Target, 7,8-dihydroneopterin aldolase from an unclassified Lentisphaerota bacterium: MDKIIIRQLELNCIIGCNPEERLAPRKLLATITLMTDTRPAATSDNLKDTVNYAALSRRLRNYAATTNFHLLETLAEQLATHCLSTPGVQGVTVVLDKPDCISQAKGAAVEITRP

Starting minibinder, 94 residues: LTLSPRNRRIIERLVRALEALGLKSEADRLKAETFKALLRGDEAEARRLYEELDAMNAEPREDTKVPWIFLDEVMMGEVPERAHEMAEDWLARQ

Predicted starting complex, target first:
């Protein structure tokens, strides 16, 4: 299956269980891999024949800005649902990275694939 | 796509605010027109205008970013409480 990859999309949202985390948005990095057939668009060279990943990226950023989940898993699930509701997307892998959230690590991430 | 009374009232205020700001870009004009189509109950026209807005791939303007966030959530069919809060805060500053 062909793939379209949105690499390290910056999301700004309230996320985490600690009281200080509930007060203001913080940056997450989302890598979105869309499983879709790219051959029709390659033939036509027409935006209408592919997944508009720029518009999808905007919608994901806008959605995340409205969320205040505690868990990365919960947000990742919702991002995947948004991707799957997009015409042409047959599957999605979401890697949702929370930088600098663990002492002496670069961060933590969750990776999910749907379906 | 059905507007709740709460969403309808917010959308009416967002349209007035966008128009008062002067609709400085084509993207801002399309946002306002999409909201107006939603207010009329014309889902087909709202979808058409929203797709036109998507196809522009326009960079959000800082002064009209919040209306775009609200529009995206309305078009998805469920508006989170924080989206209402963000819209109210934005409207209060206009």
């Amino acid at each position: 299956m062909d793939k379209i990859i949105i690499r390290q999309l910056e999301l700004n949202c309230i996320i985490g269980c600690n009281p200080e985390e509930r007060l203001a948005p913080r940056k997450l990095l989302a890598t979105i891999t869309l499983m879709t057939d790219t051959r029709p668009a390659a033939t036509s060279d027409n935006l209408k024949d592919t997944v508009n990943y720029a518009a999808l990226s905007r919608r994901l950023r806008n959605y995340a800005a409205t969320t205040n989940f505690h868990l990365l898993e919960t947000l990742a699930e919702q991002l995947a649902t948004h991707c799957l509701s997009t015409p042409g997307v047959q599957g999605v892998t979401v890697v949702l990275d929370k930088p600098d959230c663990i002492s002496q690590a670069k961060g933590a991430a969750v990776e999910i694939t749907r379906p | 796509l059905t507007l709740s009374p709460r969403n309808r009232r917010i959308i009416e205020r967002l349209v007035r605010a966008l128009e008062a700001l002067g609709l400085k870009s084509e993207a801002d004009r399309l946002k306002a027109e999409t909201f107006k189509a939603l207010l009329r109950g014309d889902e087909a026209e709202a979808r058409r205008l929203y797709e036109e807005l998507d196809a522009m791939n326009a960079e959000p303007r800082e002064d009209t970013k919040v209306p775009w966030i609200f529009l995206d959530e309305v078009m998805m069919g469920e508006v989170p409480e924080r989206a209402h809060e963000m819209a109210e805060d934005w409207l209060a500053r206009q």

The site lay along a target helix bearing a positively charged cluster (Arg58, Arg59 and Arg61), followed by Asn62, Tyr63 and Thr66. His82 on another helix and loop residues such as Asn52 bordered it. Nothing was measured: all structures and effects on binding were model predictions. Below, replacements are always in the binder, and their contact partners are always target residues.

The first candidate combined Asp54Ser and Arg82Tyr. Asp54, in helix 3, had formed salt bridges with target Arg58 and Arg59 and a backbone hydrogen bond with Asn52, while Arg82, in helix 5, had rested against Thr66 and Asn68. Interaction was predicted to be strongly disfavoured. No reliable pose emerged, perhaps because serine could not balance the arginines' charge.

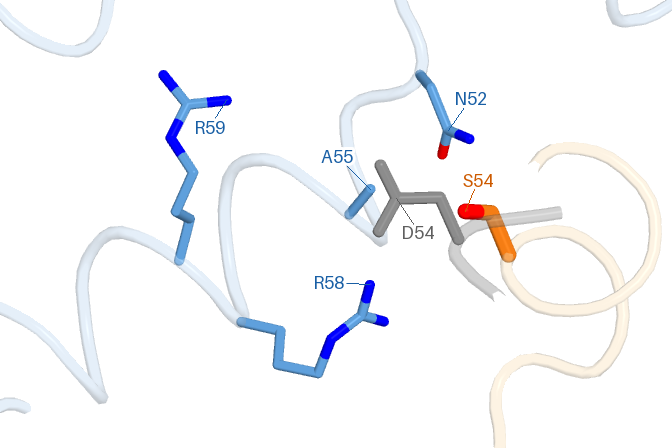
Asp54Ser near target Asn52, Arg58 and Arg59, with the old side chain gray, the new one orange and target residues blue. Dashes in these pictures mark polar contacts in a single prediction; the text follows the consensus of the predictions, so the two can differ.

Asn57Gly and Trp68Phe came next. Loop residue Asn57 had hydrogen-bonded to target Asn52, and Trp68, in helix 4, had lain against Arg58. Predicted binding was about as strong as that of the parent sequence, which was kept. Glycine made no lasting contact, but phenylalanine still met Arg58, suggesting that the smaller ring sufficed.

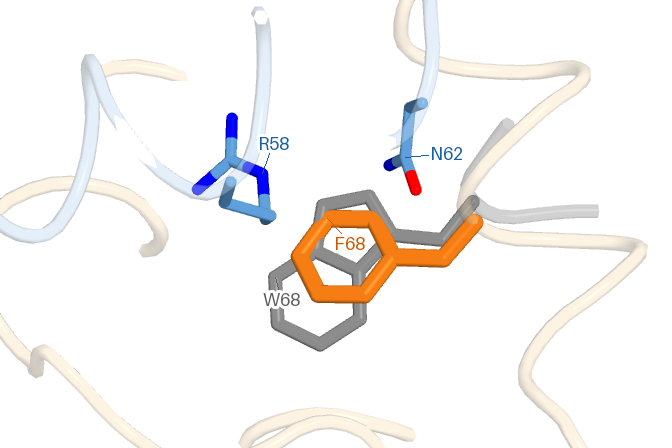
Trp68Phe near target Arg58 and Asn62.

Another candidate joined Trp68Phe to Ser25Thr, in a loop off the interface, and Pro80Leu, whose loop proline had touched target Thr66. The set was predicted to reduce affinity. Leu80 still touched Thr66, and binder Glu73 traded contact with Tyr63 for a hydrogen bond to Thr66, none of which clearly explained the decline.

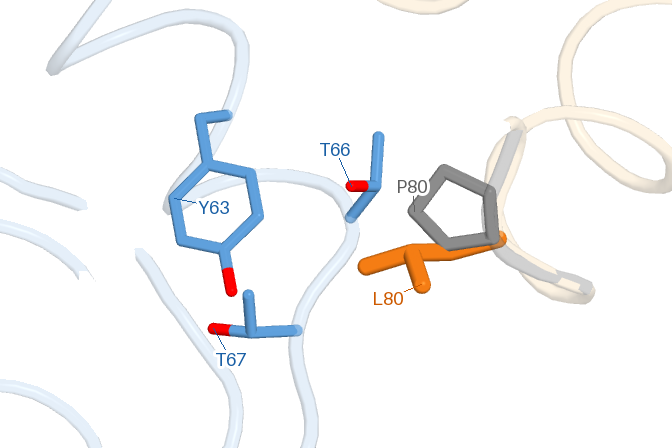
Pro80Leu near target Tyr63, Thr66 and Thr67.

Asp72Ile and Glu73Leu, in helix 4, accompanied Arg82Asn. Asp72 had made a salt bridge with target Arg58 and a hydrogen bond with Asn62, Glu73 had met Tyr63, and Arg82 had met Thr66 and Asn68. Much predicted affinity was lost, and the pose became uncertain. Placing a hydrophobic side chain where an acid had paired with arginine was one plausible cause.

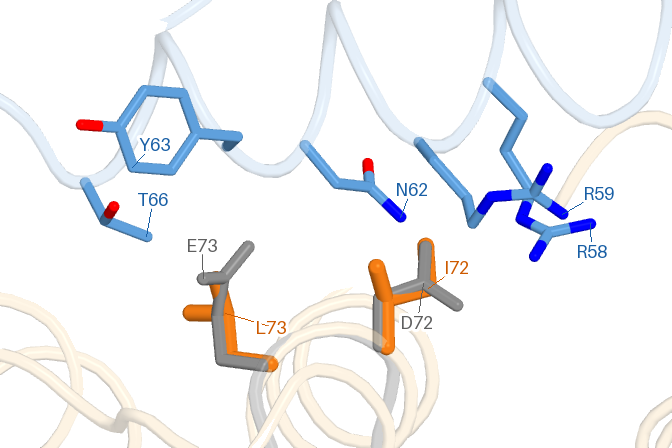
Asp72Ile and Glu73Leu, overlaid on the earlier pose, near target Arg58, Asn62 and Tyr63.

Trp68Phe and Pro80Leu, at the contacts with target Arg58 and Thr66, were then combined with Lys31Ile, off the interface in helix 2. This looked like a better binder in the prediction and became the parent sequence. Phe68 stayed on Arg58, Leu80 spread across Tyr63, Thr66 and Thr67, and binder Arg82 reached Ile14. Glu73 again hydrogen-bonded to Thr66. Only positions 25 and 31 distinguished this from the earlier Pro80Leu candidate, so an indirect effect on folding or positioning seemed likely.

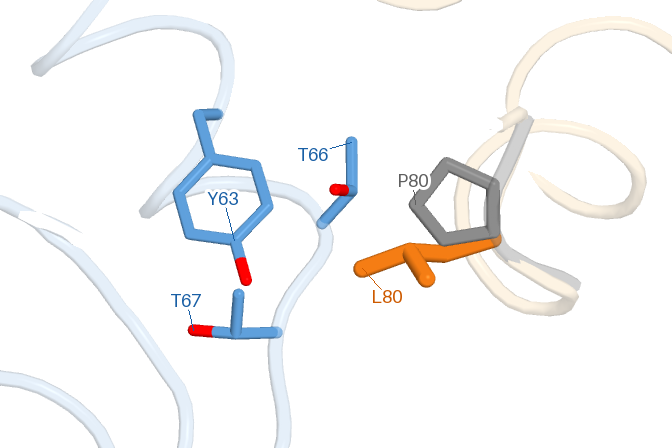
Pro80Leu near target Tyr63, Thr66 and Thr67.

Ile69Glu and Glu73Arg altered helix 4, where Ile69 had leaned on target Asn62 and Glu73 had bonded to Thr66. Adopting both would, by prediction, cause a large loss of binding. No dependable pose remained. Burying an acid or bringing another arginine toward a positive surface could each have been costly.

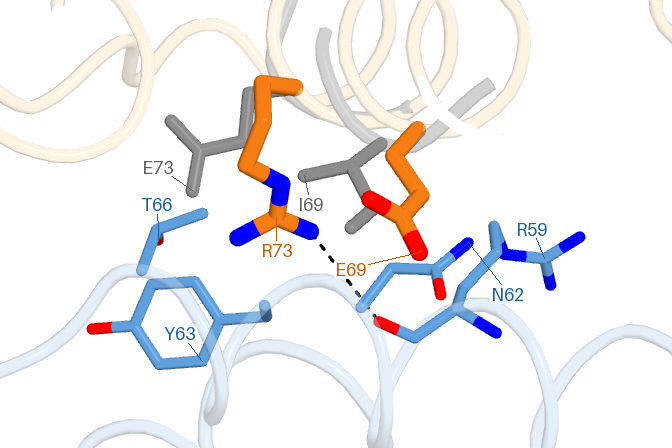
Ile69Glu and Glu73Arg near target Arg59, Asn62 and Thr66.

In helix 5, Arg82Val was paired with Met86Gln. Both original residues had touched target Thr66, and Arg82 had also contacted Ile14 and hydrogen-bonded to the Ala65 backbone. Modelled interaction was heavily disfavoured, with no trustworthy pose. Valine lacked arginine's reach and hydrogen-bond donors, and glutamine may have been too polar for this patch.

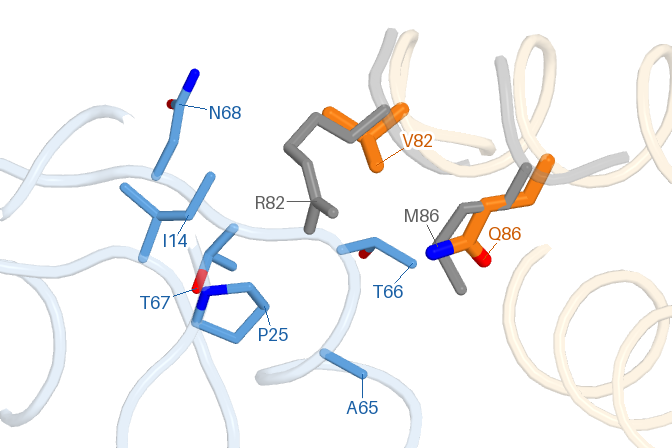
Arg82Val and Met86Gln near target Ile14, Ala65 and Thr66.

Asp54Trp and Arg82Phe put aromatic rings in place of the residues engaging target Arg58 and Arg59 and the Ala65 backbone. The candidate was predicted to bind far less strongly than the parent sequence. Its placement was unresolved, and neither ring could be expected to reproduce those polar interactions.

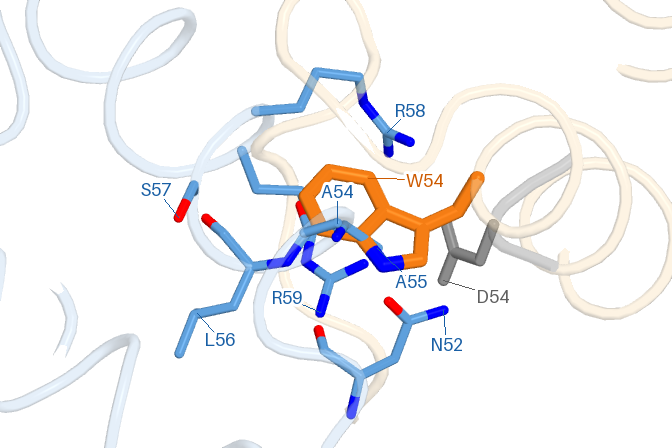
Asp54Trp, overlaid on the earlier pose, near target Ala55, Arg58 and Arg59.

Asn57Gly, at the hydrogen bond to target Asn52, was next tried with Leu91Ile, at a helix 5 position without steady target contact. The pair was predicted to enhance affinity and entered the parent sequence. Neither new residue held a contact, but binder Pro60 now met Arg58, and Asp72 and Met76 met Arg59. A more flexible loop may have let the binder settle closer, although Asn57Gly had brought no gain in its earlier pairing.

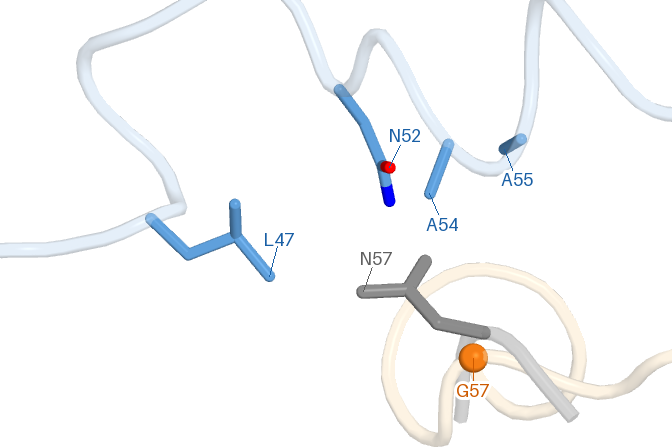
Asn57Gly near target Asn52 and Ala54.

Tyr50Arg, Glu59Ile and Phe68Asp followed. Tyr50, in helix 3, had hydrogen-bonded to target Arg58, Phe68 had lain against that same arginine, and loop residue Glu59 had formed a salt bridge with Arg61. Computed affinity fell sharply, and no convincing pose was found. Charge repulsion, the missing salt bridge and the missing ring were all possible contributors.

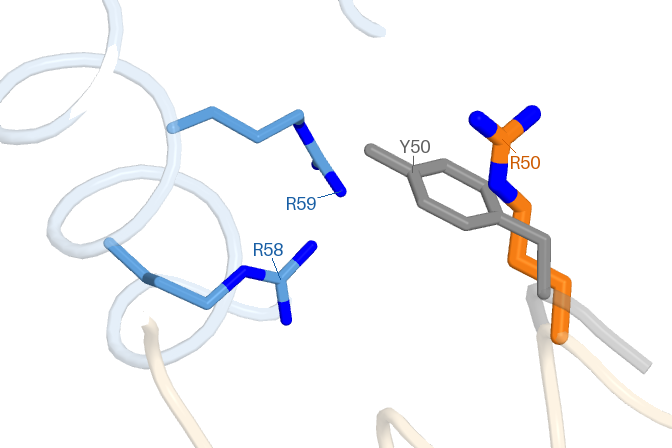
Tyr50Arg, overlaid on the earlier pose, near target Arg58 and Arg59.

Asp54Ala and Ala83Gly shortened the partner of target Arg58 and Arg59 and a helix 5 residue lying against Thr66. The modelled candidate looked like a much worse binder. Position 54 kept only its backbone bond to Asn52, Gly83 scarcely reached Thr66, and Tyr50 lost its bond to Arg58. The acid probably mattered, though glycine could also have loosened helix 5.

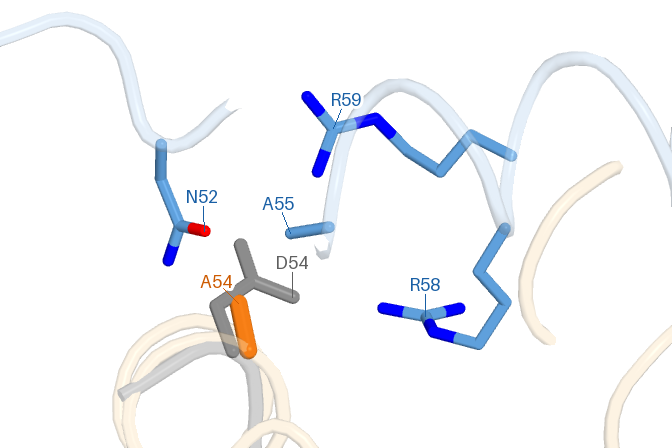
Asp54Ala near target Asn52, Arg58 and Arg59.

Glu59Gly was combined with Met76Gln. Glu59 had paired with target Arg61, while Met76, in helix 4, had nestled among Arg59, Tyr63 and His82. Taking on both meant a large predicted loss of binding. The salt bridge vanished and Gln76 offered only a hydrogen bond to His82, apparently too little to replace the charge pairing and nonpolar packing.

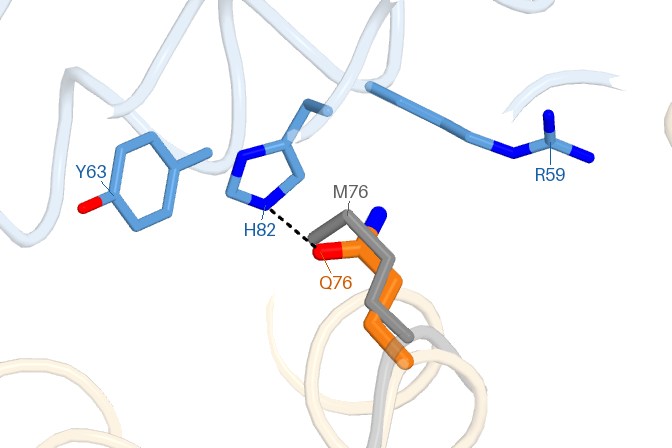
Met76Gln near target Arg59, Tyr63 and His82.

Asp54Trp and Met76Gln were then joined by Pro60Gln, in a loop. All three original residues had contacted target Arg58 or Arg59. Interaction was strongly disfavoured in the model, which gave no secure pose. This fitted the earlier results at positions 54 and 76 but left the role of Pro60 open.

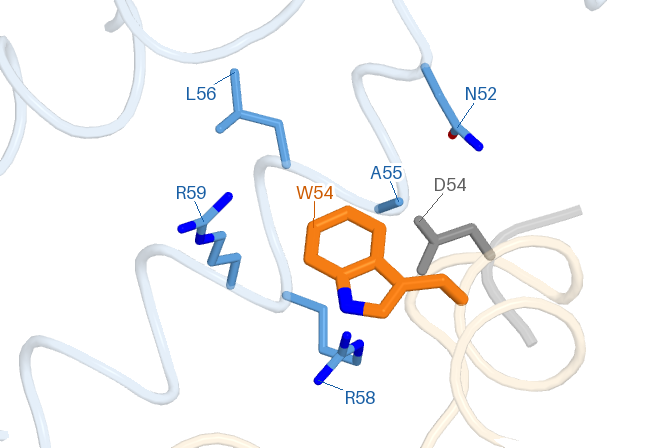
Asp54Trp near target Ala55, Arg58 and Arg59.

Ala55Pro came with Glu73Ser. Binder Ala55, in helix 3, had only grazed target Leu47 and Asn52, whereas Glu73 had bonded to Thr66. Predicted binding was weaker than that of the parent sequence. Pro55 just brushed Asn52, Ser73 just brushed Thr66, and Leu80 lost its Thr66 contact. Proline may have distorted the helix immediately after Asp54.

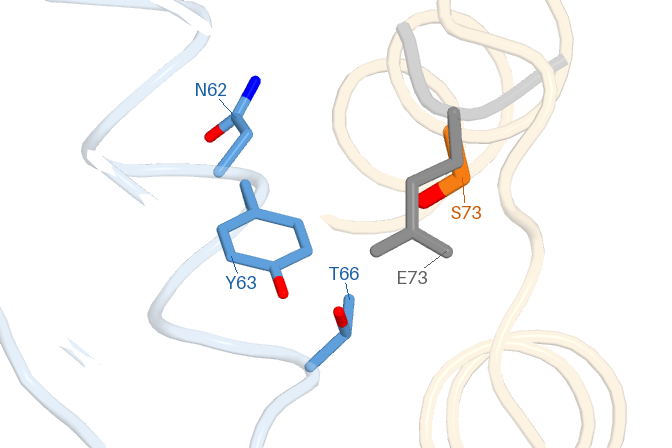
Glu73Ser near target Asn62, Tyr63 and Thr66.

Ala55Ile enlarged that same lightly contacting residue, and Pro60Arg replaced the proline resting on target Arg58. The pair was predicted to reduce affinity greatly, leaving no credible pose. Crowding at position 55 or repulsion between the arginines might have been responsible.

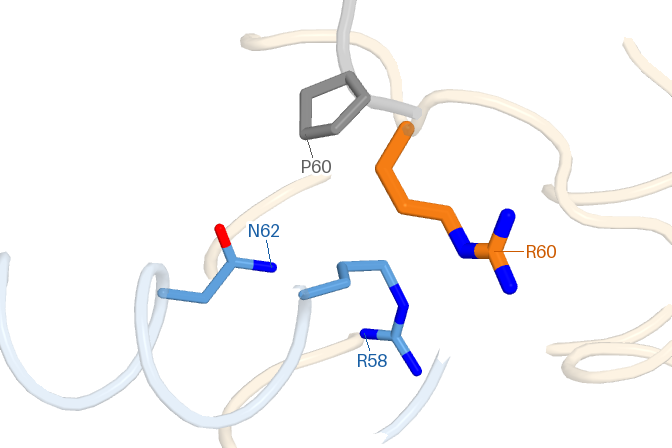
Pro60Arg near target Arg58 and Asn62.

Leu21Gln, off the interface in helix 1, was grouped with Phe68Trp and Glu73Ala, at the contacts with target Arg58 and Thr66. Predicted affinity was neither appreciably gained nor lost, and the parent sequence stood. Trp68 lay against Arg58, while Ala73 made no steady contact. Binder Glu78 gained a hydrogen bond to Tyr63, possibly offsetting Leu80's withdrawal from Tyr63 and Thr66.

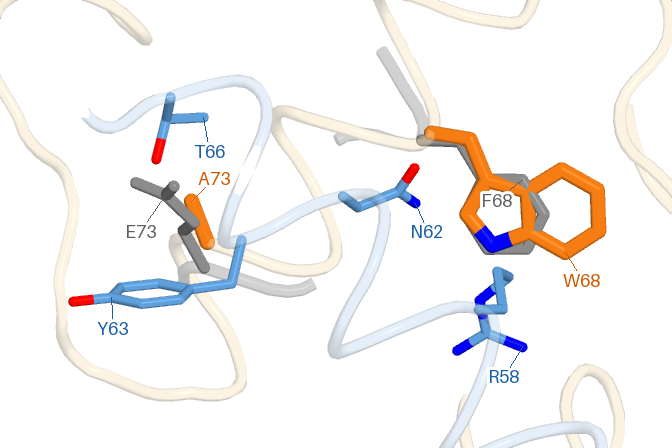
Phe68Trp and Glu73Ala near target Arg58, Tyr63 and Thr66.

Glu73Ala, removing the bond to target Thr66, was also paired with Asp28Ala, off the interface in helix 2. This looked like a better binder in the model, and both replacements were kept. Neither alanine held a target contact, but Glu78 again bonded to Tyr63 and Asp72 packed against Asn62, while Pro60 left Arg58 and Leu80 left Thr66. Similar shifts in the preceding candidate had brought no gain, so the contacts explained little. Alanine's preference for helices may have helped.

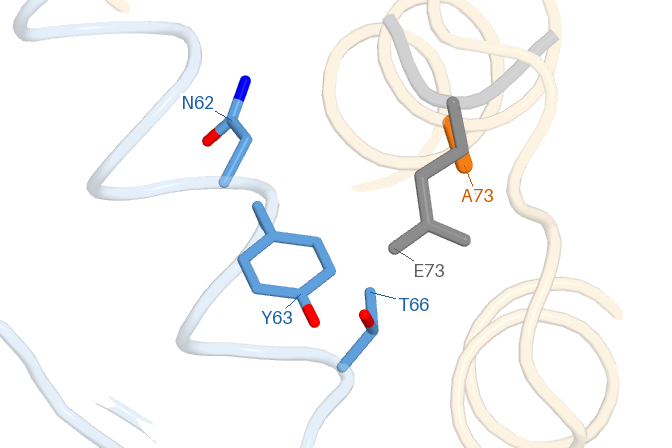
Glu73Ala near target Asn62, Tyr63 and Thr66.

That candidate was the best overall, carrying Asp28Ala, Lys31Ile, Asn57Gly, Trp68Phe, Glu73Ala, Pro80Leu and Leu91Ile. It had a confidently modelled interface and was predicted to bind far better than the starting design.

Final sequence: LTLSPRNRRIIERLVRALEALGLKSEAARLIAETFKALLRGDEAEARRLYEELDAMGAEPREDTKVPFIFLDAVMMGEVLERAHEMAEDWIARQ

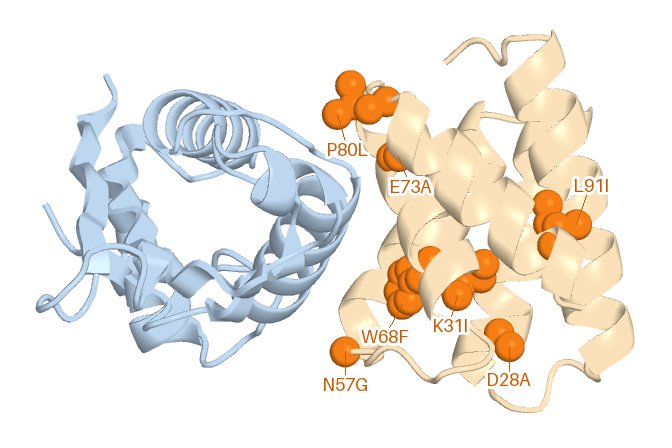
The final complex, with the target pale blue, the binder pale orange and side chains differing from the start as orange spheres.

No replacement was tried alone, so preferences at individual positions remained inferences. The predictions favoured acids facing the target's arginines: binder Asp54 at Arg58 and Arg59, Asp72 at Arg58 and Asn62, and Glu59 at Arg61. They also favoured Tyr50 hydrogen-bonding to Arg58, with an aromatic ring at position 68 beside it. Nonpolar binder residues suited the rest of the site, with Ile69 on Asn62, Met76 among Arg59, Tyr63 and His82, and Ala83 and Met86 on Thr66. Binder Arg82 supplied a long hydrogen-bond donor for the Ala65 backbone, and Glu78 bonded to Tyr63 and His82.

The side-chain hydrogen bonds of binder Asn57 and Glu73 appeared dispensable, and every gain included a replacement away from the interface. The predictions argued against removing the arginine-paired acids or binder Arg82, adding positive charge near the target's arginines, making positions 69, 76 or 86 polar, and putting proline or a bulky residue at binder position 55.